Redesigning a minibinder against an NTP pyrophosphatase

The target is a house-cleaning NTP pyrophosphatase from Actinomycetes.

Target sequence: MDIEALSEQVEAVSAGYAAAFGIDRDEPWFLLKLQEEMGELTQAYLMLRGLARTKGRTSEERDAAFRAEVADVFCHVLLLARAHDVDLPAEIGRKWLSRLEVPCRLDPPGSGAPPGPA

Starting binder sequence: SEGMTLEEVVEELLKITREARKRPDKKMTEKEKREFLDFASDAMDPADDVPPLKRMIIKGKVGWLMLLVLAGSDDLELFEKIVEEILEEIQ

Computed backbone of the complex, before any changes:
């Protein structure tokens, strides 16, 4: 499934949930929800690594929770990007994948920016 | 910590931060960092209900506090400011 198809399905789920529970997904909501999900991901990471109380969860349960939180964060990035008409494949191509097209070269003096995500 | 309200959990974060600030080195000990992370994790699953907008704001800020501890930040003034902002959202 490509990113566009996944984005459409994630939006359908989110919009349906919002309609069912009376949630107003206004513009700030997407950023606030993403920030909340980052907190939940961080919590899951702490539990996965034994850096906070595990609350009686097994190692397998903590691994599953962490994996689920990674997916949740990604889905909320998809929702934010869609809300702002961000073309994720195009942006990824420009910023990340351009390194695959030009192997083993030196950037011109003064470029300053490292290739790829910083 | 079982059955603590969100406010009670966040007050523990403030207590740890303020106690560390009173010492000459102005750093949390490793034991205090663990306790801080324990309470911060508890704040992500509070025993009491929180209105959705406040919940999203509070959990985002708690997440940031956890990241600052993991990153090894010693900026306890910033920790205290963020914890106080969280308490204001609760109250």
């Amino acid at each position: 499934m490509d990113i566009e198809a996944l984005s459409e399905q994630v939006e359908a789920v989110s919009a349906g949930y919002a309609a069912a529970f009376g949630i107003d997904r206004d513009e700030p909501w997407f950023l606030l929800k993403l920030q909340e999900e980052m907190g939940e991901l961080t919590q899951a990471y702490l539990m996965l690594r034994g850096l906070a109380r595990t609350k009686g969860r097994t190692s397998e349960e903590r691994d599953a929770a962490f994996r689920a939180e990674v997916a949740d964060v990604f889905c909320h990035v998809l929702l934010l990007a869609r809300a702002h008409d961000v073309d994720l494949p195009a942006e990824i191509g420009r910023k990340w994948l351009s390194r695959l097209e030009v192997p083993c070269r030196l950037d011109p003096p003064g470029s300053g920016a490292p290739p790829g995500p910083a | 910590s079982e059955g603590m309200t969100l406010e009670e959990v966040v007050e523990e974060l403030l207590k740890i931060t303020r106690e560390a600030r009173k010492r000459p080195d102005k750093k949390m000990t490793e034991k205090e960092k663990r306790e801080f992370l324990d309470f911060a994790s508890d704040a992500m699953d509070p025993a009491d209900d929180v209105p959705p907008l406040k919940r999203m704001i509070i959990k985002g800020k708690v997440g940031w506090l956890m990241l600052l501890v993991l990153a090894g930040s010693d900026d306890l003034e910033l920790f205290e400011k963020i914890v106080e902002e969280i308490l204001e959202e609760i109250q």

All structures and binding effects here are computed rather than measured, so they may be mistaken.

1. The starting binder is the template until a step improves on it. The first substitutions are Leu37 to Ala and Met44 to Arg, both in its second helix. Leu37 rests on target Leu46, and Met44 covers target Gly39, Glu40 and Gln43. The binder bearing both is predicted to stick far worse than the template. No reliable bound structure emerges, so lost nonpolar packing is only a guess at the cause.

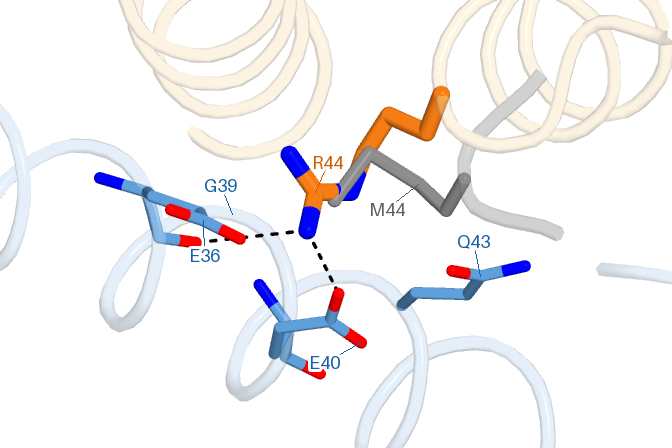
Met44 to Arg near target Glu36, Gly39, Glu40 and Gln43, with the old side chain gray, the new one orange and target residues blue. Here and below, any dashes link polar atoms that lie close in one sampled model; a bond that most other predictions lack is treated as absent in the text.

2. Next come Met44 to Gln, over that same patch, and Leu67 to Ile, where the binder's third helix meets target Thr42. The change hurts predicted binding. Gln44 keeps target Gly39 and Gln43 and hydrogen-bonds to the Glu40 backbone, while Ile67 only grazes Thr42. The new polar contact probably cannot repay the looser packing.

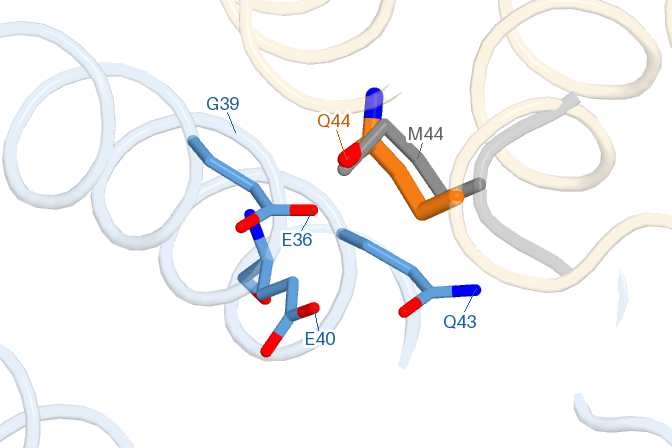
Met44 to Gln beside target Glu36, Gly39, Glu40 and Gln43.

3. This step pairs Asp45 to Leu with Met66 to Val. Asp45 hydrogen-bonds to target Gln43 and forms a salt bridge with target Lys55, while Met66 lies against target Thr42, Gln43 and Leu46. If you make both substitutions, predicted binding drops sharply. The binder cannot be placed with confidence. Leucine cannot form the salt bridge and valine lacks methionine's reach, so either could be responsible.

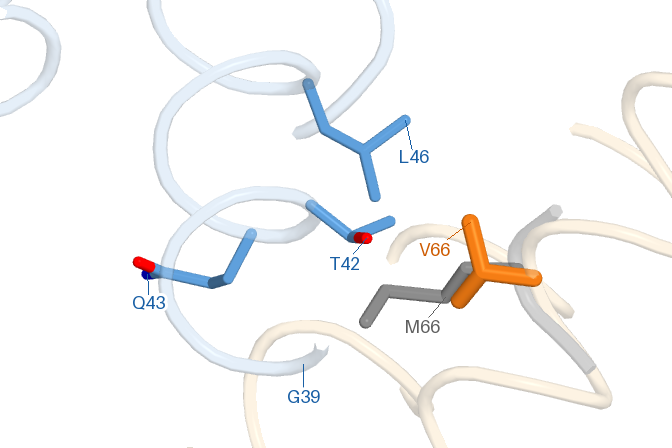
Met66 to Val with target Gly39, Thr42, Gln43 and Leu46.

4. Val50 to Gln alters a loop residue with no lasting target contact. Arg55 to Lys alters a third-helix residue that pairs with target Glu36 but sits near the positive target Lys33. This binder is predicted to stick better than the template and replaces it, carrying both substitutions forward. Binder Lys55 keeps the salt bridge and now also presses against Glu36, although Lys33 remains close. A snugger fit may help, but the substitutions are not tested separately, and binder Ser41 and Asp45 each lose a hydrogen bond to target Gln43.

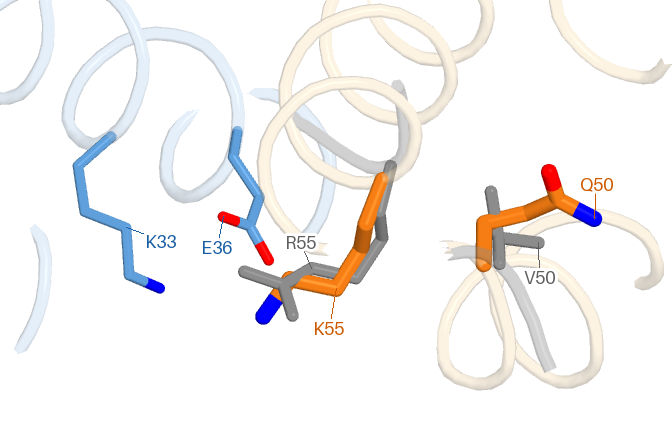
Arg55 to Lys and Val50 to Gln, with target Lys33 and Glu36.

5. Asp42 to Asn comes with Lys59 to Ile. Asp42 forms salt bridges with Arg53 and Lys55 in a target loop, and Lys59 does so with Glu36 and Glu40 on a target helix. The change badly hurts modelled binding. There is no trustworthy complex to inspect, but neutralizing both residues plausibly removes charge pairing at two separate sites.

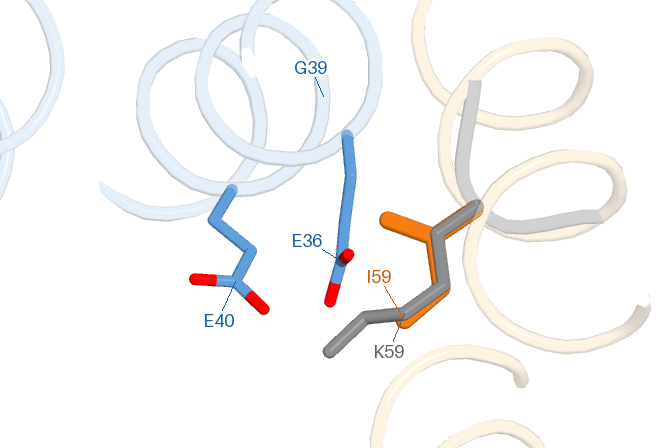
Lys59 to Ile facing target Glu36, Gly39 and Glu40.

6. Here the substitutions are Leu37 to Phe, against target Leu46, and Asp42 to Glu, at the bridges to target Arg53 and Lys55. Make these and expected binding goes down. Phe37 adds contact with target Leu51, but Glu42 pairs only with target Lys55. Glutamate keeps the charge, yet its extra carbon may put it out of position to serve both partners.

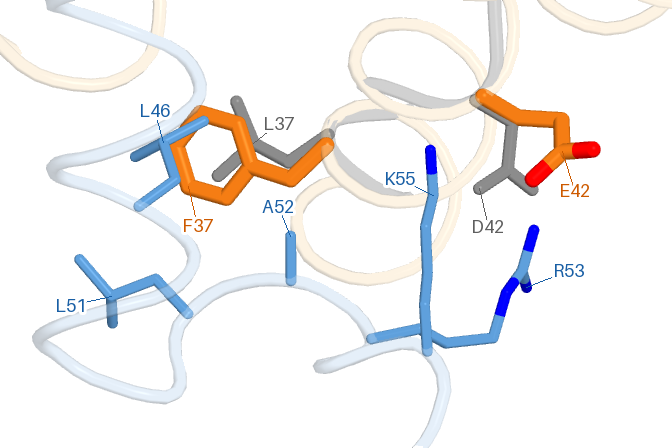
Leu37 to Phe and Asp42 to Glu among target Leu46, Leu51, Arg53 and Lys55.

7. Leu67 to Met and Leu70 to Ala both fall in the third helix. Leu67 touches target Thr42, and Leu70 sits on target Tyr45 and Leu46. The resulting binder is predicted to hold less well than the template. Met67 just brushes Thr42, and Ala70 loses Tyr45 and scarcely reaches Leu46. Less buried hydrophobic surface is the likely cost.

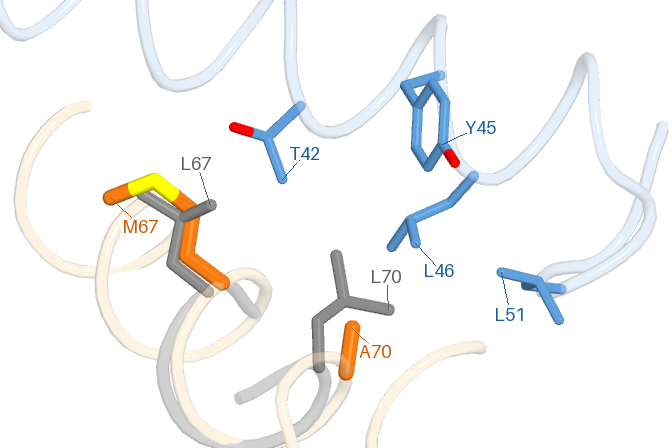
Leu70 to Ala and Leu67 to Met near target Thr42, Tyr45 and Leu46.

8. Asp38 to Arg is combined with Met44 to Tyr. Asp38 holds target Arg53 by both side chain and backbone, and Met44 spans target Gly39, Glu40 and Gln43. The change greatly weakens computed binding. Tyr44 keeps those neighbors and adds a hydrogen bond to the Gly39 backbone, but Arg38 puts positive charge beside Arg53. Binder Arg34 also lets go of target Gly50 and Leu51, so repulsion may be unsettling the contact with that loop.

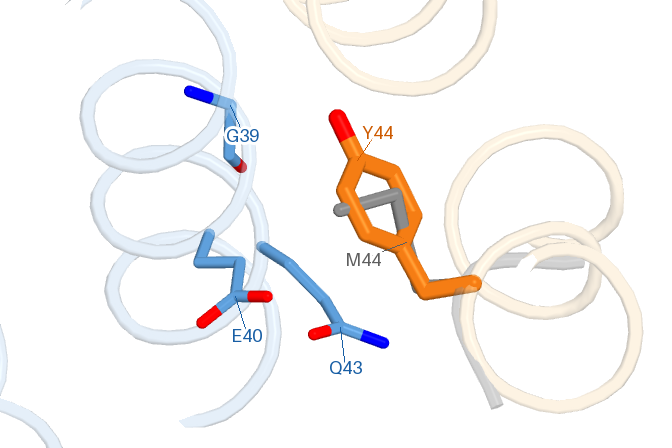
Met44 to Tyr over target Gly39, Glu40 and Gln43.

9. Now take Ser41 to Ile and Gly63 to His. The backbone of Ser41 hydrogen-bonds to target Gln43, and Gly63, in the third helix, lightly touches target Gly39 and Thr42. With both in place, predicted binding falls steeply. Ile41 gains packing against target Gln43, Met47, Ala52, Arg53 and Lys55, and His63 reaches target Met38 and hydrogen-bonds to Thr42. These gains do not explain the result, though added bulk could crowd the closely spaced helices.

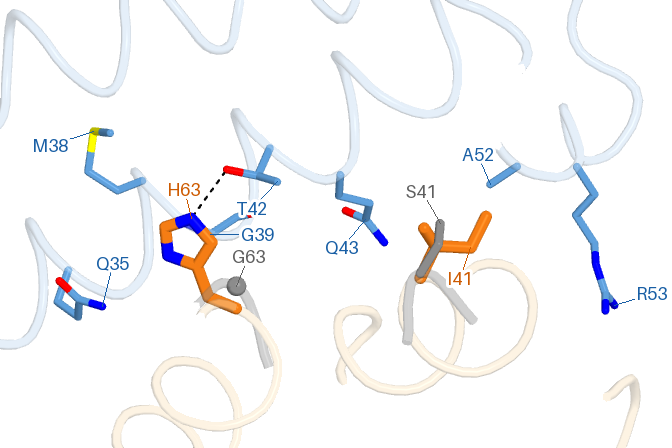
Ser41 to Ile and Gly63 to His with target Met38, Gly39, Thr42, Gln43, Ala52 and Arg53.

10. Asp42 to Tyr changes the partner of target Arg53 and Lys55, and Gly63 to Phe changes the residue opposite target Gly39 and Thr42. The binder carrying them is expected to stick far worse than the template. It finds no convincing position on the target. Lost salt bridges, a ring in a tight space, or both could be the cause.

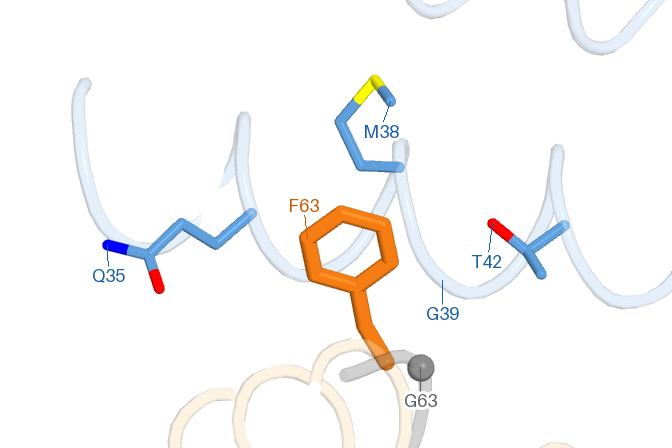
Gly63 to Phe opposite target Gln35, Met38, Gly39 and Thr42.

11. Phe39 to His accompanies Met66 to Lys. Phe39 only skims target Arg53, whereas Met66 nestles among target Thr42, Gln43 and Leu46. The pair severely hurts predicted binding. The bound arrangement is uncertain, but a reasonable suspect is the cost of stripping water from a charged lysine at a partly nonpolar site.

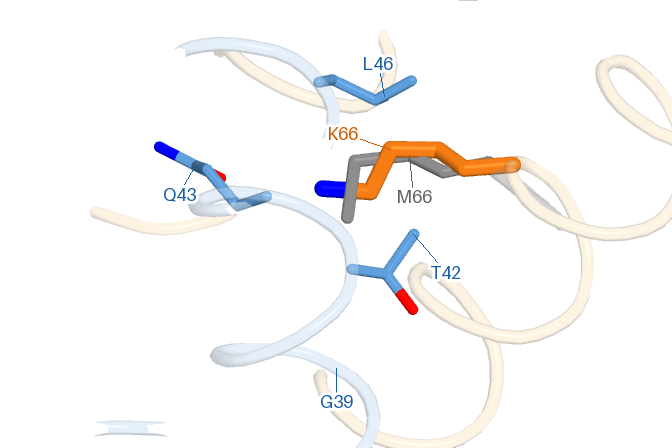
Met66 to Lys beside target Gly39, Thr42, Gln43 and Leu46.

12. This step makes Asp38 to Glu and Met56 to Phe. Asp38 grips target Arg53, and Met56, in the third helix, fits among target Trp29, Leu32, Lys33 and Glu36. If you make both, modelled binding goes far down. No dependable contacts can be read. A longer acid may misalign with Arg53, and a rigid ring may fit less well than flexible methionine.

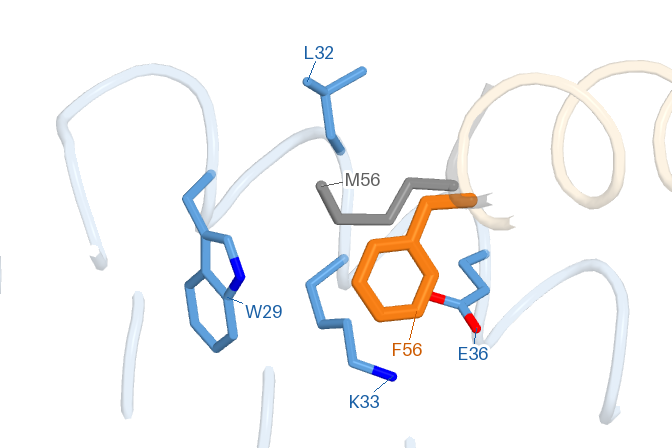
Met56 to Phe, overlaid on the earlier design's pose, with target Trp29, Leu32, Lys33 and Glu36.

13. Leu37 to Trp and Asp42 to Gln revisit the contact with target Leu46 and the bridges to target Arg53 and Lys55. This binder is predicted to attach much more weakly than the template. Trp37 extends to target Leu51, but Gln42 forms neither bridge, and binder Arg34 and Asp38 lose packing on the target loop. Extra aromatic surface seems unable to replace those interactions, and may itself disturb them.

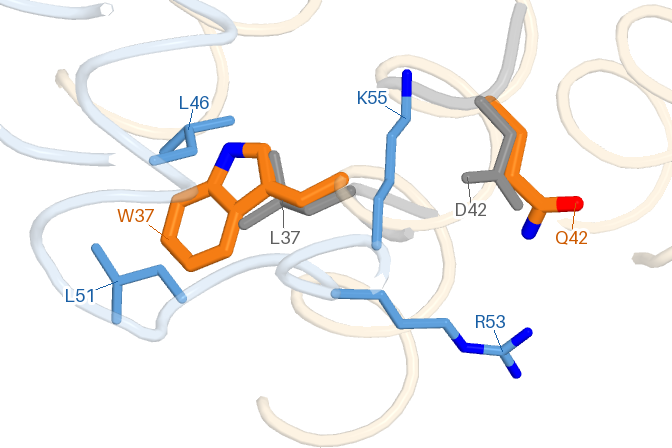
Leu37 to Trp and Asp42 to Gln with target Leu46, Leu51, Arg53 and Lys55.

14. Met56 to Phe returns, at the patch around target Trp29, now with Gly63 to Glu opposite target Gly39 and Thr42. The change is very damaging to predicted binding. Phe56 retains target Leu32 and Glu36 but loses Trp29 and Lys33, while Glu63 presses on target Met38 and Gly39. Binder Met44 and Lys59 lose packing on target Glu40, which suggests a poorer fit along the helix.

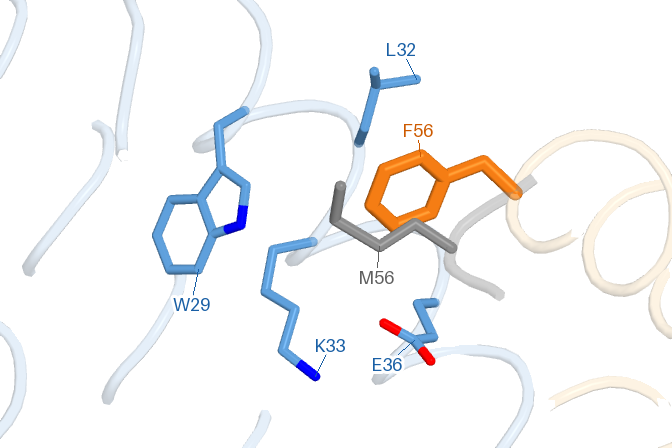
Met56 to Phe against target Trp29, Leu32, Lys33 and Glu36.

15. Arg34 to Glu joins Met56 to Trp. Arg34, in the second helix, hydrogen-bonds to the backbone of target Gly50 and Leu51 and leans on Leu51 and Ala52. Met56 occupies the target's Trp29 patch. Make these substitutions and computed binding drops a long way. Trp56 keeps methionine's partners and adds target Ile23, but Glu34 has no stable contact. Glutamate cannot donate hydrogen bonds as arginine does, which may explain the loss, although tryptophan's bulk could contribute.

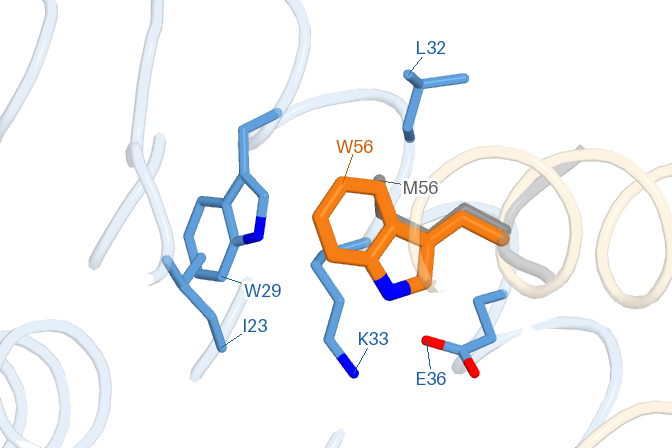
Met56 to Trp among target Ile23, Trp29, Leu32, Lys33 and Glu36.

16. Ser1 to Gly alters the binder's first residue, which hardly meets target Arg53, and Met56 to His alters the contact with target Trp29, Leu32, Lys33 and Glu36. The binder with both is predicted to stick far worse than the template. Gly1 makes no lasting contact, and His56 hydrogen-bonds to Glu36 but leaves Trp29. Lost hydrophobic contact at position 56 seems the likelier cause, though it is not isolated.

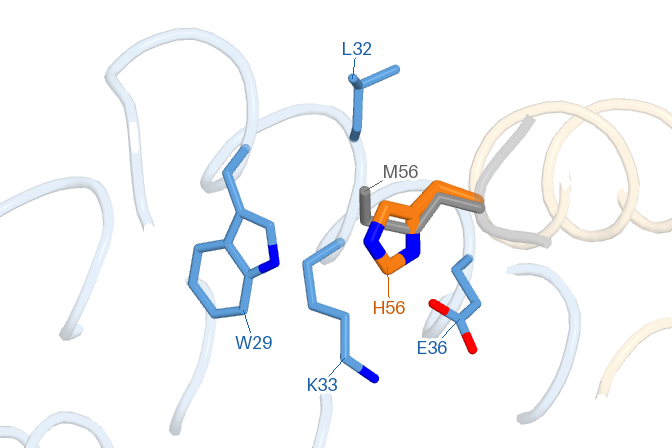
Met56 to His near target Trp29, Leu32, Lys33 and Glu36.

17. Arg34 to Asn is paired with Lys59 to Val. Arg34 holds the target loop from Gly50 to Ala52, and Lys59 bridges target Glu36 and Glu40. The change greatly hurts expected binding. Asn34 has no steady partner, and Val59 touches target Glu36 and Gly39 without any salt bridge. Both positions probably benefit from a long, positive side chain.

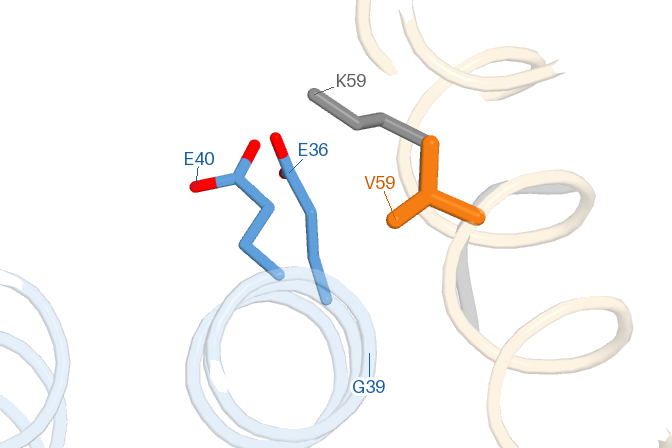
Lys59 to Val facing target Glu36, Gly39 and Glu40.

18. Asp25 to Glu lies in a binder loop and Asp49 to Glu in the second helix. Neither aspartate makes steady contact with the target. If you make both substitutions, predicted binding goes up, and this design becomes the template. The glutamates do not engage the target either, and binder Lys59 loses its bridge to target Glu36, so the contacts do not explain the gain. Glutamate's greater preference for helices could matter at position 49, but that is speculation.

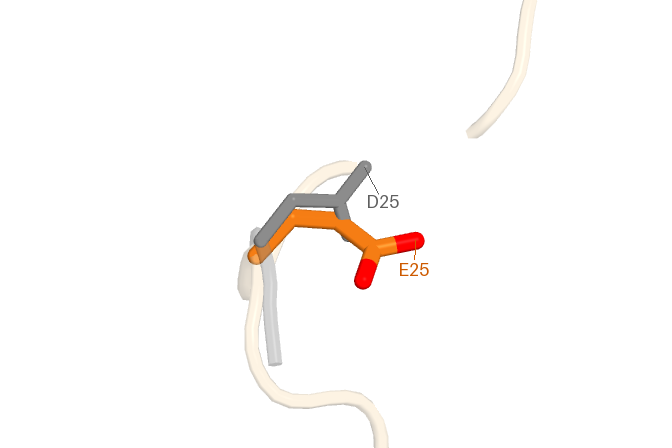
Asp25 to Glu, with no target residue near enough to draw.

19. Lys81 to Arg and Glu84 to Lys sit in the binder's fourth helix, where neither original residue has a regular target partner. The change is about neutral for predicted binding, and the template stays. The new side chains also remain out of contact, which is presumably why even a charge reversal matters little.

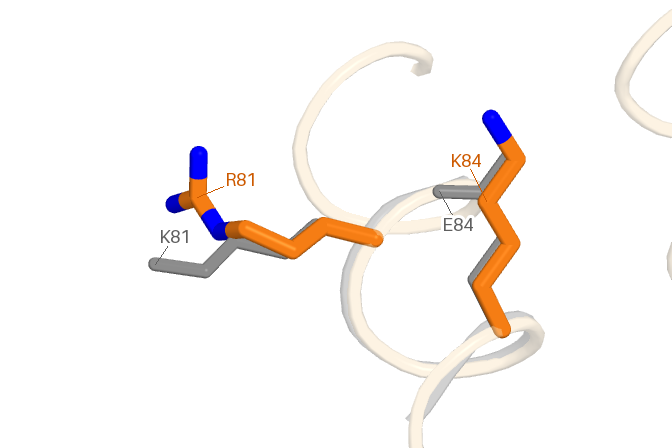
Lys81 to Arg and Glu84 to Lys, with no target residue close enough to show.

The best design is the one from step 18. It carries Asp25 to Glu, Asp49 to Glu, Val50 to Gln and Arg55 to Lys, has a confidently modelled interface, and is predicted to bind better than the starting binder.

Final binder sequence: SEGMTLEEVVEELLKITREARKRPEKKMTEKEKREFLDFASDAMDPADEQPPLKKMIIKGKVGWLMLLVLAGSDDLELFEKIVEEILEEIQ

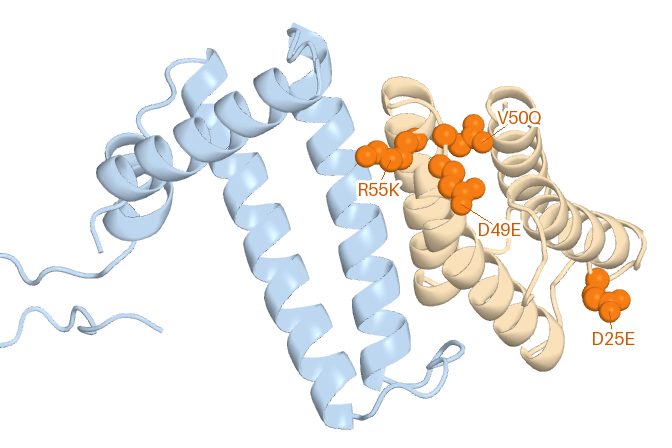
The whole final complex, with the target pale blue, the binder pale orange and side chains that differ from the start as orange spheres.

So what does this target want? The predictions favor matched charges in two places. Facing the target loop that holds Arg53 and Lys55, they favor short acids at binder positions 38, 42 and 45, with Arg34 reaching the loop's backbone. Facing target Glu36 and Glu40, they favor lysines at binder positions 55 and 59.

Along the target's helical surface, they favor nonaromatic hydrophobic side chains: binder Met56 at target Trp29 and Leu32, Met44 over target Gly39, and Leu37, Met66, Leu67 and Leu70 around target Thr42, Tyr45 and Leu46. Binder Ser41 and Gly63 appear best left small.

Every step changes two residues, so these individual preferences are inferences. Taken together, the predictions argue against neutralizing or reversing the paired charges, shrinking the hydrophobic residues or making them polar, and putting rings at binder positions 56 and 63, even where they add contacts.